The target was an antibiotic biosynthesis monooxygenase from an unclassified Herbaspirillum, possibly a single domain of the protein. The site considered lay between several strands and a helical segment, with adjoining loops, and combined hydrophobic and charged side chains. The binder was a 126-residue nanobody, initially with no reliable placement on the target.

Target sequence: MQKILISYSTRPERADENADLIRDVFDELRKTAPEGLRYMALRAANGQFFHFLQAPEGVEPFAQSEAFASFQWDIRTRLLAPAQRLDVTVVGSYGMTDDDS

Starting nanobody: QVQLVESGGGLVQPGGSLRLSCAASGSTISNYDMGWYRQAPGKQRELVAHIPFFPGSGYADSVKGRFTISRDNAKNTVYLQMNSLKPEDTAVYYCNEVLGYDRSTRRVISPGSDSWGQGTQVTVSS

Computed backbone of the complex, before any changes:
């Protein structure tokens, strides 16, 4: 199980677009329900985005995802600086949010 | 200022294998979409494999199933495992950042730097 934390800040004028593209990814995921993928994306008020992903090693969870391709094709044009990618271990978790708003 | 050094090329017979390495210094490559390109004599440089900073990888149709791109973030290195090599794979291989593809304009968005390393020669000859 690979665990990754990705963070970046978007240009202010591209933040809503970035969020909309991410929502499309999650709408698709709810339909396809790929096995073994756990994924949460967060948007901070200051324009930062955080992606936490767990995926089985050797599996490409977005290989056939049109929504993810749309999100990822031009992501560099939306960023203020290159993203940070960290391989992480979970130190703890509890009652992860069920917020659908 | 990232410095990229390609290595691992050589002369092999058809059907052989090589593993290319792209060692980076000056910056952490885990934050970038990285790729392997190749340029054969008289041809334009083409992207053959890429590894984005999100999970996943992509390949040109001509190498799909034969080449595997990977990265080792601890060593700050990207690899290209090339199997079942063919004479048409003969080229100088380069690594560099891959910017996104703008679907509305159908343009590859170039990296912020256009500097290329020396590359590593792969020759597939019977």
């Amino acid at each position: 199980m690979q665990k990754i934390l990705i963070s970046y800040s978007t240009r202010p004028e591209r933040a809503d677009e970035n969020a909309d593209l991410i929502r499309d990814v999650f709408d698709e995921l709810r339909k396809t329900a790929p096995e073994g993928l756990r994924y949460m994306a967060l948007r901070a008020a200051n324009g930062q985005f955080f992606h936490f992903l767990q995926a089985p090693e050797g599996v490409e969870p977005f290989a056939q995802s049109e929504a993810f391709a749309s999100f990822q094709w031009d992501i560099r044009t939306r960023l203020l600086a290159p993203a940070q990618r960290l391989d992480v271990t979970v130190v703890g978790s509890y009652g992860m949010t069920d917020d659908d708003s | 200022q990232v410095q990229l050094v390609e290595s691992g090329g050589g002369l092999v017979q058809p059907g052989g294998s090589l593993r290319l390495s792209c060692a980076a210094s000056g910056s952490t490559i885990s934050n970038y979409d990285m790729g392997w390109y190749r340029q054969a004599p008289g041809k334009q440089r083409e992207l053959v494999a890429h590894i984005p900073f999100f999970p996943g990888s992509g390949y040109a149709d001509s190498v799909k199933g034969r080449f595997t791109i990977s990265r080792d973030n601890a060593k700050n290195t990207v690899y290209l495992q090339m199997n079942s090599l063919k004479p048409e794979d003969t080229a100088v291989y380069y690594c560099n950042e891959v910017l996104g593809y703008d679907r509305s304009t159908r343009r590859v968005i170039s990296p912020g730097s256009d500097s290329w390393g020396q590359g590593t020669q792969v020759t597939v000859s019977s």

All structures and effects on binding were computed, not measured. Each round mutated the nanobody baseline, meaning the best design up to that point. Residues were numbered sequentially along each chain, without an antibody numbering scheme.

## Round 1

N31W+G56K+R103M, one mutation in each CDR, was expected to be a weaker binder than the starting design. The set added two hydrophobic side chains and moved a positive charge from CDR3 to CDR2. Neither design was placed reliably, so contacts could not explain the decline.

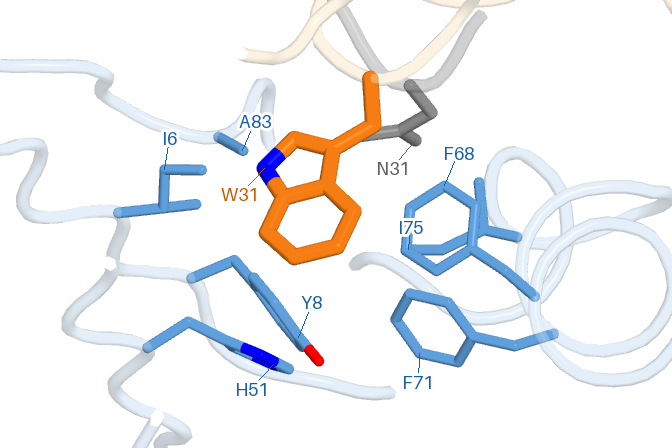
N31W near target I6, F68 and F71, with the old side chain in gray, the new one in orange and target residues in blue. In every panel, a dashed line is a polar contact in that particular model; the text counts only contacts that most of the models share.

## Round 2

G56R+R103Y also gave an expected weaker binder. Arginine again put a long cation in place of a flexible CDR2 glycine, while tyrosine removed a CDR3 charge. The binding mode stayed uncertain, and neither mutation could be singled out.

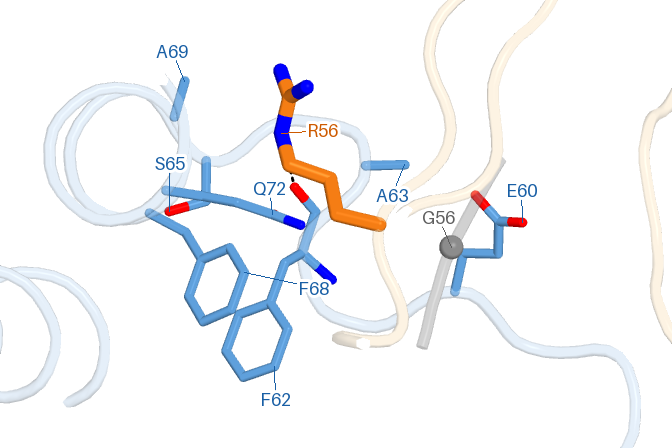
G56R with target E60, F62 and F68.

## Round 3

With E97D+I109L in CDR3, expected binding was about unchanged. These conservative mutations shortened an acid and moved an aliphatic branch point, without settling the nanobody on the target. The starting design remained the baseline.

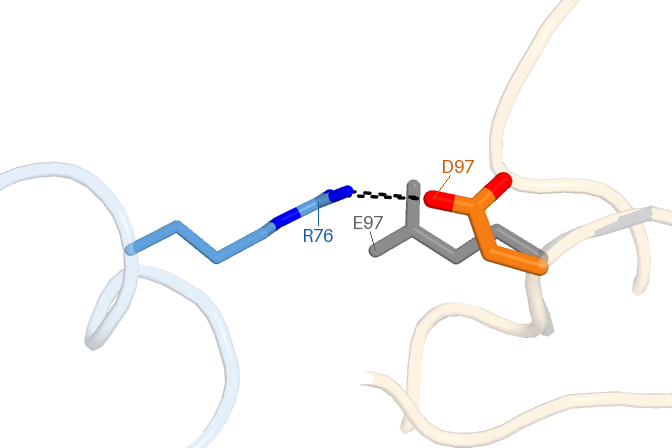
E97D with target R76.

## Round 4

R103K, in CDR3, was expected to make a stronger binder and became the baseline. Lysine kept the positive charge but replaced the broad guanidinium group with a small amine. A credible complex emerged, although K103 itself made no consistent target contact, leaving the benefit unexplained.

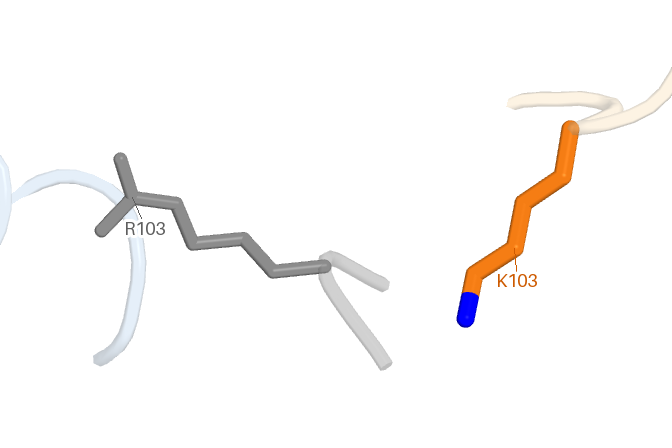
R103K, with no target residue close enough to be drawn.

## Round 5

F53Q+L99I+R106G was expected to be a stronger binder again, and all three mutations were carried forward. In CDR2, F53 had rested against target I6, I75 and A83. Q53 instead hydrogen-bonded to the target A83 backbone and lay against A83 and R85, keeping the bond from its own backbone to R85. In CDR3, I99 packed against target R76 as leucine had, and G106 grazed target A69 and Q72, where arginine had made no lasting contact.

The nanobody also shifted. Its P55, N73 and Y101 gained contacts with target A55, D87 and Q72, respectively. Its N31 and P52 lost packing against target A83 and Q72, and its S57 lost a hydrogen bond to target E60.

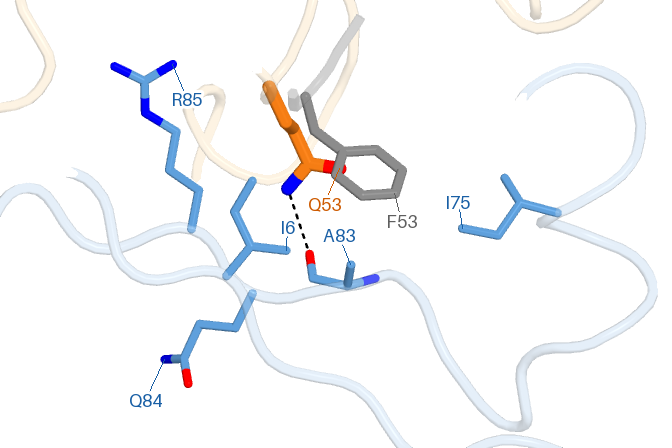
F53Q with target I6, I75, A83 and R85.

## Round 6

P55I+S57E+Y101D was expected to be a much weaker binder. In the baseline, CDR2 P55 nestled among target I4, L53, A55 and P61, S57 brushed target E60, and CDR3 Y101 lay against target Q72 and W73. The variant had no dependable binding mode. Losing either ring, or bringing an acid near target E60, could have been responsible.

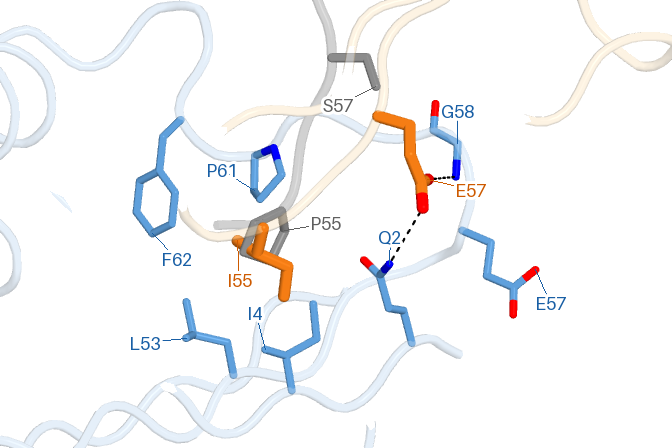
P55I and S57E with target I4, L53, E57 and P61.

## Round 7

A much weaker binder was also expected from N31W+F54T, which could not be placed reliably. CDR1 N31 had hydrogen-bonded to the target R85 backbone, while CDR2 F54 had occupied a largely hydrophobic pocket formed by target I6, H51, L53, F68 and F71. Threonine was probably too small to fill that pocket, though the tryptophan may have contributed.

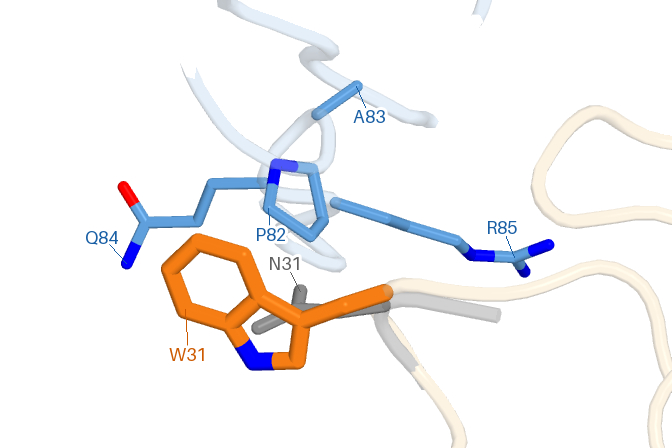
N31W with target P82, A83, Q84 and R85.

## Round 8

Y101F alone produced an expected much weaker binder, with no well-defined complex. The CDR3 tyrosine had packed against target Q72 and W73, and phenylalanine removed only its hydroxyl. That group appeared to matter, but it made no identified hydrogen bond to the target, so the contacts did not account for so large a loss.

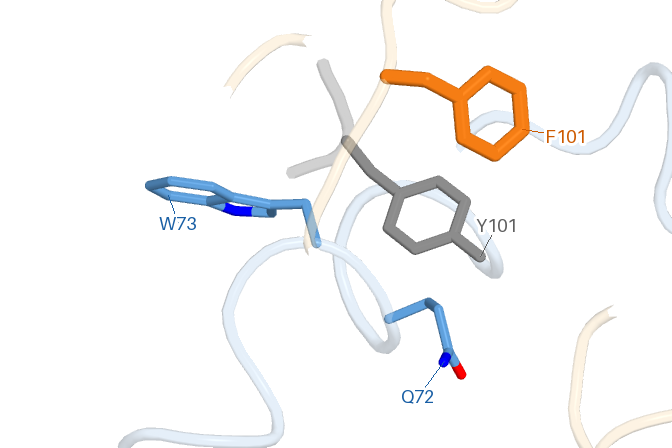
Y101F with target Q72 and W73.

## Round 9

The CDR2 reversion Q53F was expected to be a weaker binder than the baseline. Phenylalanine regained target I6 and kept the A83 packing and the backbone bond to R85, but lost the hydrogen bond to A83 and the packing against R85. Nanobody N31 and S57 recovered their contacts with target A83 and E60, while P55 left target A55. This isolated a contribution from glutamine and suggested that satisfying the target backbone was worth more here than added hydrophobic contact.

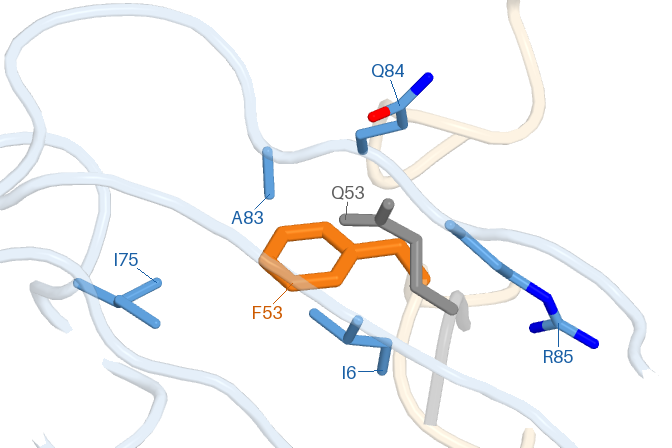
Q53F with target I6, I75, A83 and R85.

## Round 10

N31V+K103F+T105H yielded an expected much weaker binder. In CDR1, valine exchanged the hydrogen bond to the target R85 backbone for packing against P82. In CDR3, K103 had made a backbone-to-backbone hydrogen bond with target S70 and lain against W73, whereas F103 held no consistent contact. Position 105 stayed peripheral, moving from target A63 and A69 to E66.

Nanobody R107 and I109 now met target W73, but Y101 lost it. The contacts of nanobody P55 with target A55 and of nanobody N73 with target D87 also disappeared. The new packing apparently did not offset these losses.

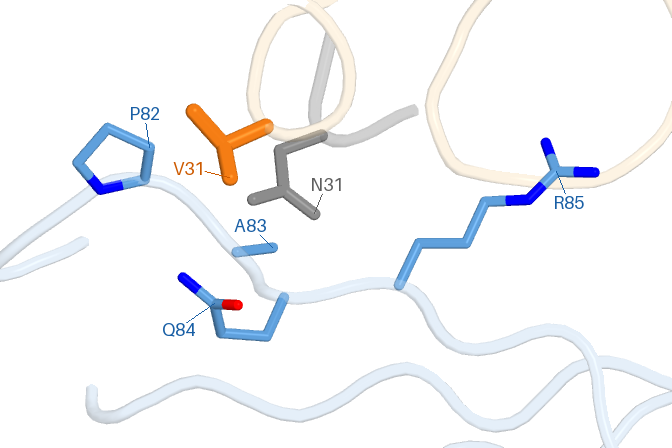
N31V with target P82, A83, Q84 and R85.

## Round 11

Y59K+D102M+G106Q was expected to be a much weaker binder, and its placement was uncertain. The original residues had only skimmed the target: CDR2 Y59 at E60, CDR3 D102 at A69 and W73, and G106 at A69 and Q72. Such light contacts did not explain the drop, although altered loop shape or charge may have played a part.

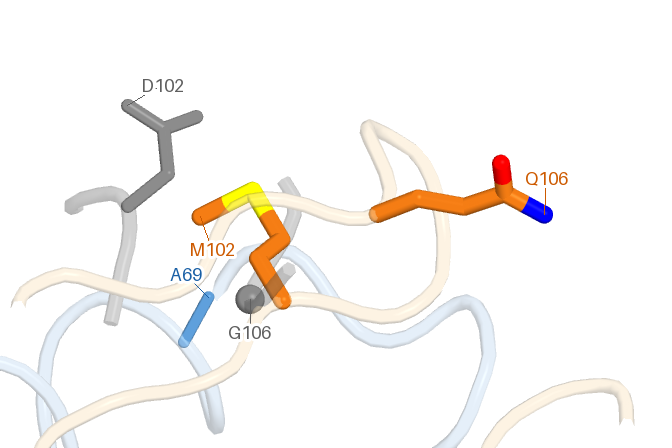
D102M and G106Q with target A69.

## Round 12

Three CDR3 mutations, E97Q+I99W+K103L, gave an expected much weaker binder without a credible complex. Glutamine removed the charge behind the salt bridge from E97 to target R76, and tryptophan added bulk where I99 had packed against the same arginine. Leucine replaced the lysine that had engaged target S70 and W73. Each was a plausible cause.

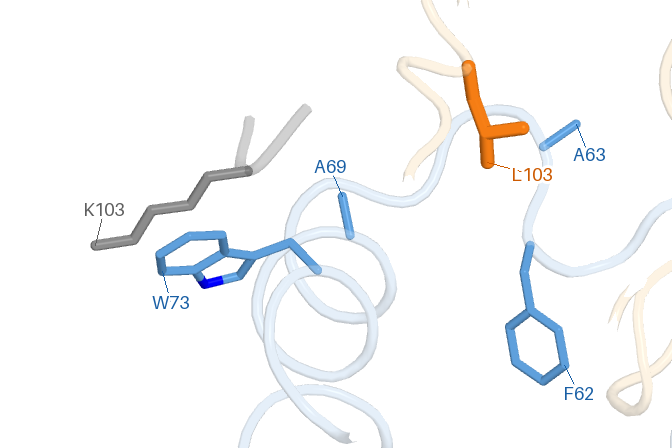
K103L with target F62, A63, A69 and W73.

## Round 13

For I99E+G106Y, also in CDR3, the expectation was a much weaker binder, and no reliable placement was found. Glutamate might have paired with target R76, but it removed the isoleucine packing and put a second acid near nanobody E97. Alternatively, tyrosine may have been too large for the glycine's position beside target A69 and Q72.

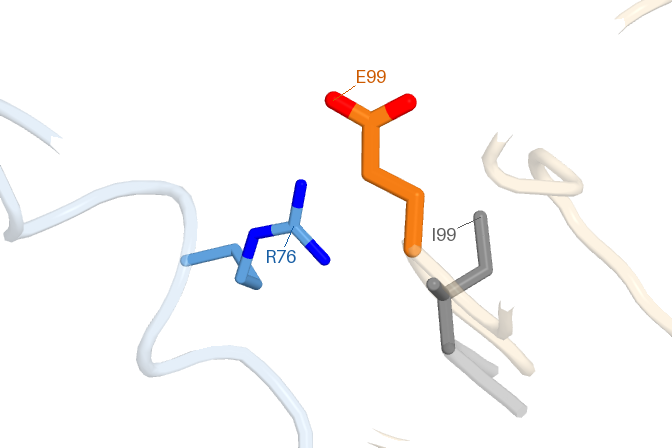
I99E with target R76.

## Round 14

Y32F+F54E+P55S was expected to be a much weaker binder and lacked a defined binding mode. CDR1 Y32 had rested on target P82. The CDR2 mutations put an acid and a small polar residue where two rings had packed against target I4, I6, L53 and their neighbors. Burying a charge in that hydrophobic region would probably have been costly.

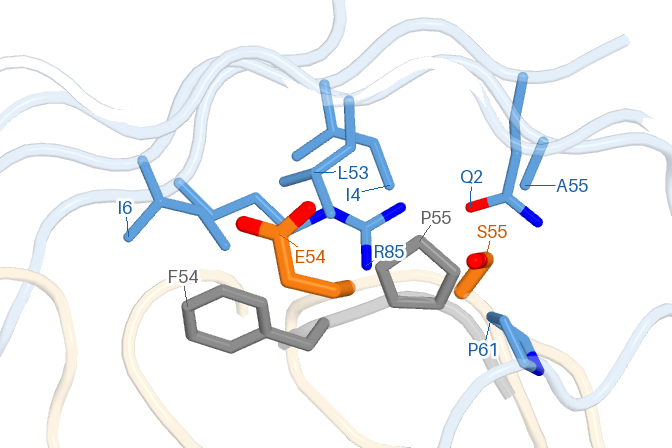
F54E and P55S with target I4, I6, L53 and P61.

## Round 15

Y32F+P55F+S57G likewise gave an expected much weaker binder that could not be positioned with confidence. Phenylalanine kept position 55 hydrophobic, but was larger than proline and lacked its backbone constraint, so it may have fitted poorly between target I4, L53, A55 and P61. Glycine could have loosened CDR2 further, although S57 had made only slight contact with target E60.

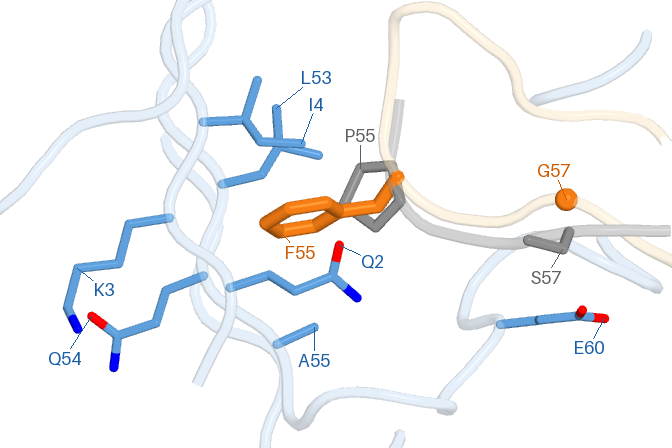
P55F and S57G with target I4, L53, A55 and E60.

## Round 16

Y32F by itself was expected to bind about as well as the baseline and was not retained. Phenylalanine did not maintain the tyrosine's packing against target P82, so that contact appeared dispensable. The losses in rounds 14 and 15 therefore probably came from the CDR2 mutations.

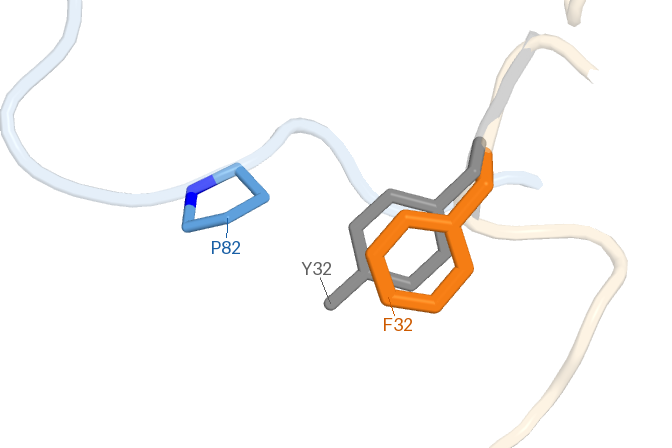
Y32F with target P82.

## Round 17

P55L+I99V was expected to be a much weaker binder. Leucine kept contact with target I4 and P61 but lost L53 and A55, while valine still packed against target R76. Nanobody S57 gained a hydrogen bond to target E60, and K103 lost its backbone bond to target S70. The poorer fit at position 55 seemed the likelier cause, although it was not tested separately.

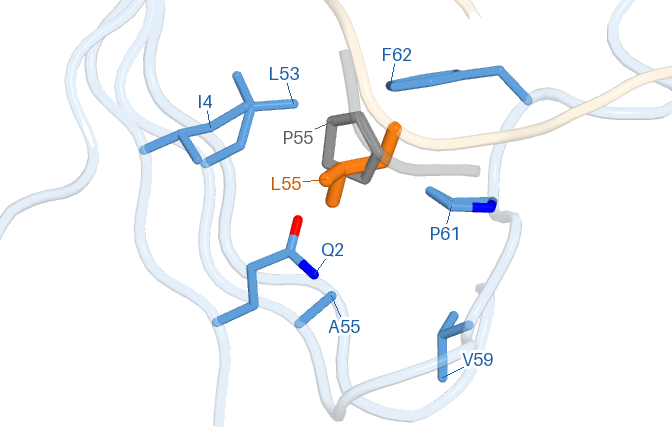
P55L with target I4, L53, A55 and P61.

## Round 18

P52M+S57G, both in CDR2, was expected to be a stronger binder and became the baseline. P52 had only brushed target Q72 and R85. Methionine reached target F68 and formed a hydrogen bond from its backbone to R85. Position 57 stayed in marginal contact with target E60, and nanobody Y101 lost target W73 while keeping Q72. The new contacts pointed to methionine as the source of the gain, but neither mutation was isolated.

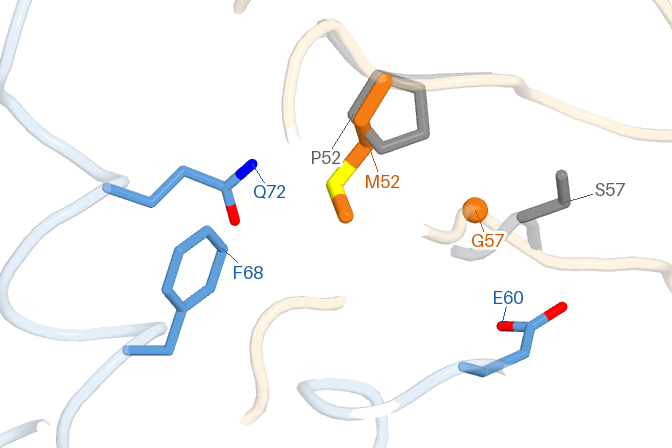
P52M and S57G with target E60, F68 and Q72.

## Final design and interface preferences

The best design carried P52M+F53Q+S57G+L99I+R103K+R106G. It was expected to be a much stronger binder than the starting nanobody, with moderate confidence in the modelled interface.

Final nanobody: QVQLVESGGGLVQPGGSLRLSCAASGSTISNYDMGWYRQAPGKQRELVAHIMQFPGGGYADSVKGRFTISRDNAKNTVYLQMNSLKPEDTAVYYCNEVIGYDKSTGRVISPGSDSWGQGTQVTVSS

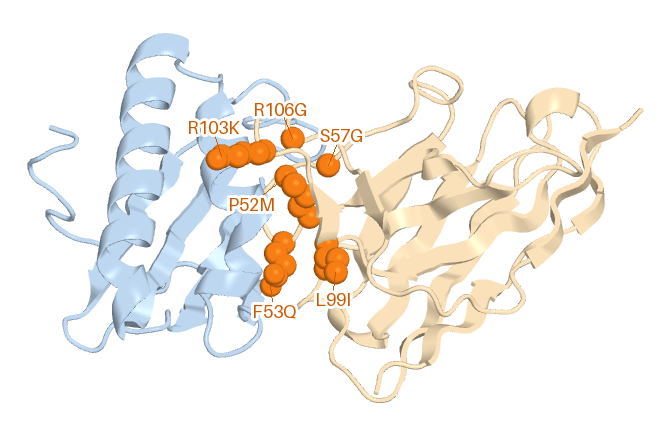
The final complex, with the target in pale blue, the nanobody in pale orange and side chains that differ from the start as orange spheres.

The predictions favored a hydrophobic CDR2 anchor: aromatic F54 among target I6, H51, L53, F68 and F71, compact P55 against target I4, L53, A55 and P61, and flexible M52 on target F68. Beside it, they favored hydrogen bonding, from Q53 to the target A83 backbone and from N31 and the backbones of M52 and Q53 to target R85. Framework N73 added a bond to target D87, while framework R71 lay near the like charge of target R85, an untested possible liability.

In CDR3, the favored arrangement placed acidic E97 and aliphatic I99 against target R76, Y101 against target Q72, and K103 at target S70 and W73. Single mutations supported glutamine over phenylalanine at nanobody position 53, tyrosine over phenylalanine at 101, and lysine over arginine at 103. With less certainty, because these mutations came in combinations, the predictions argued against small or charged residues at 54, any tested replacement of P55, bulky or acidic residues at 99, hydrophobic residues at 103, and larger side chains in place of G106.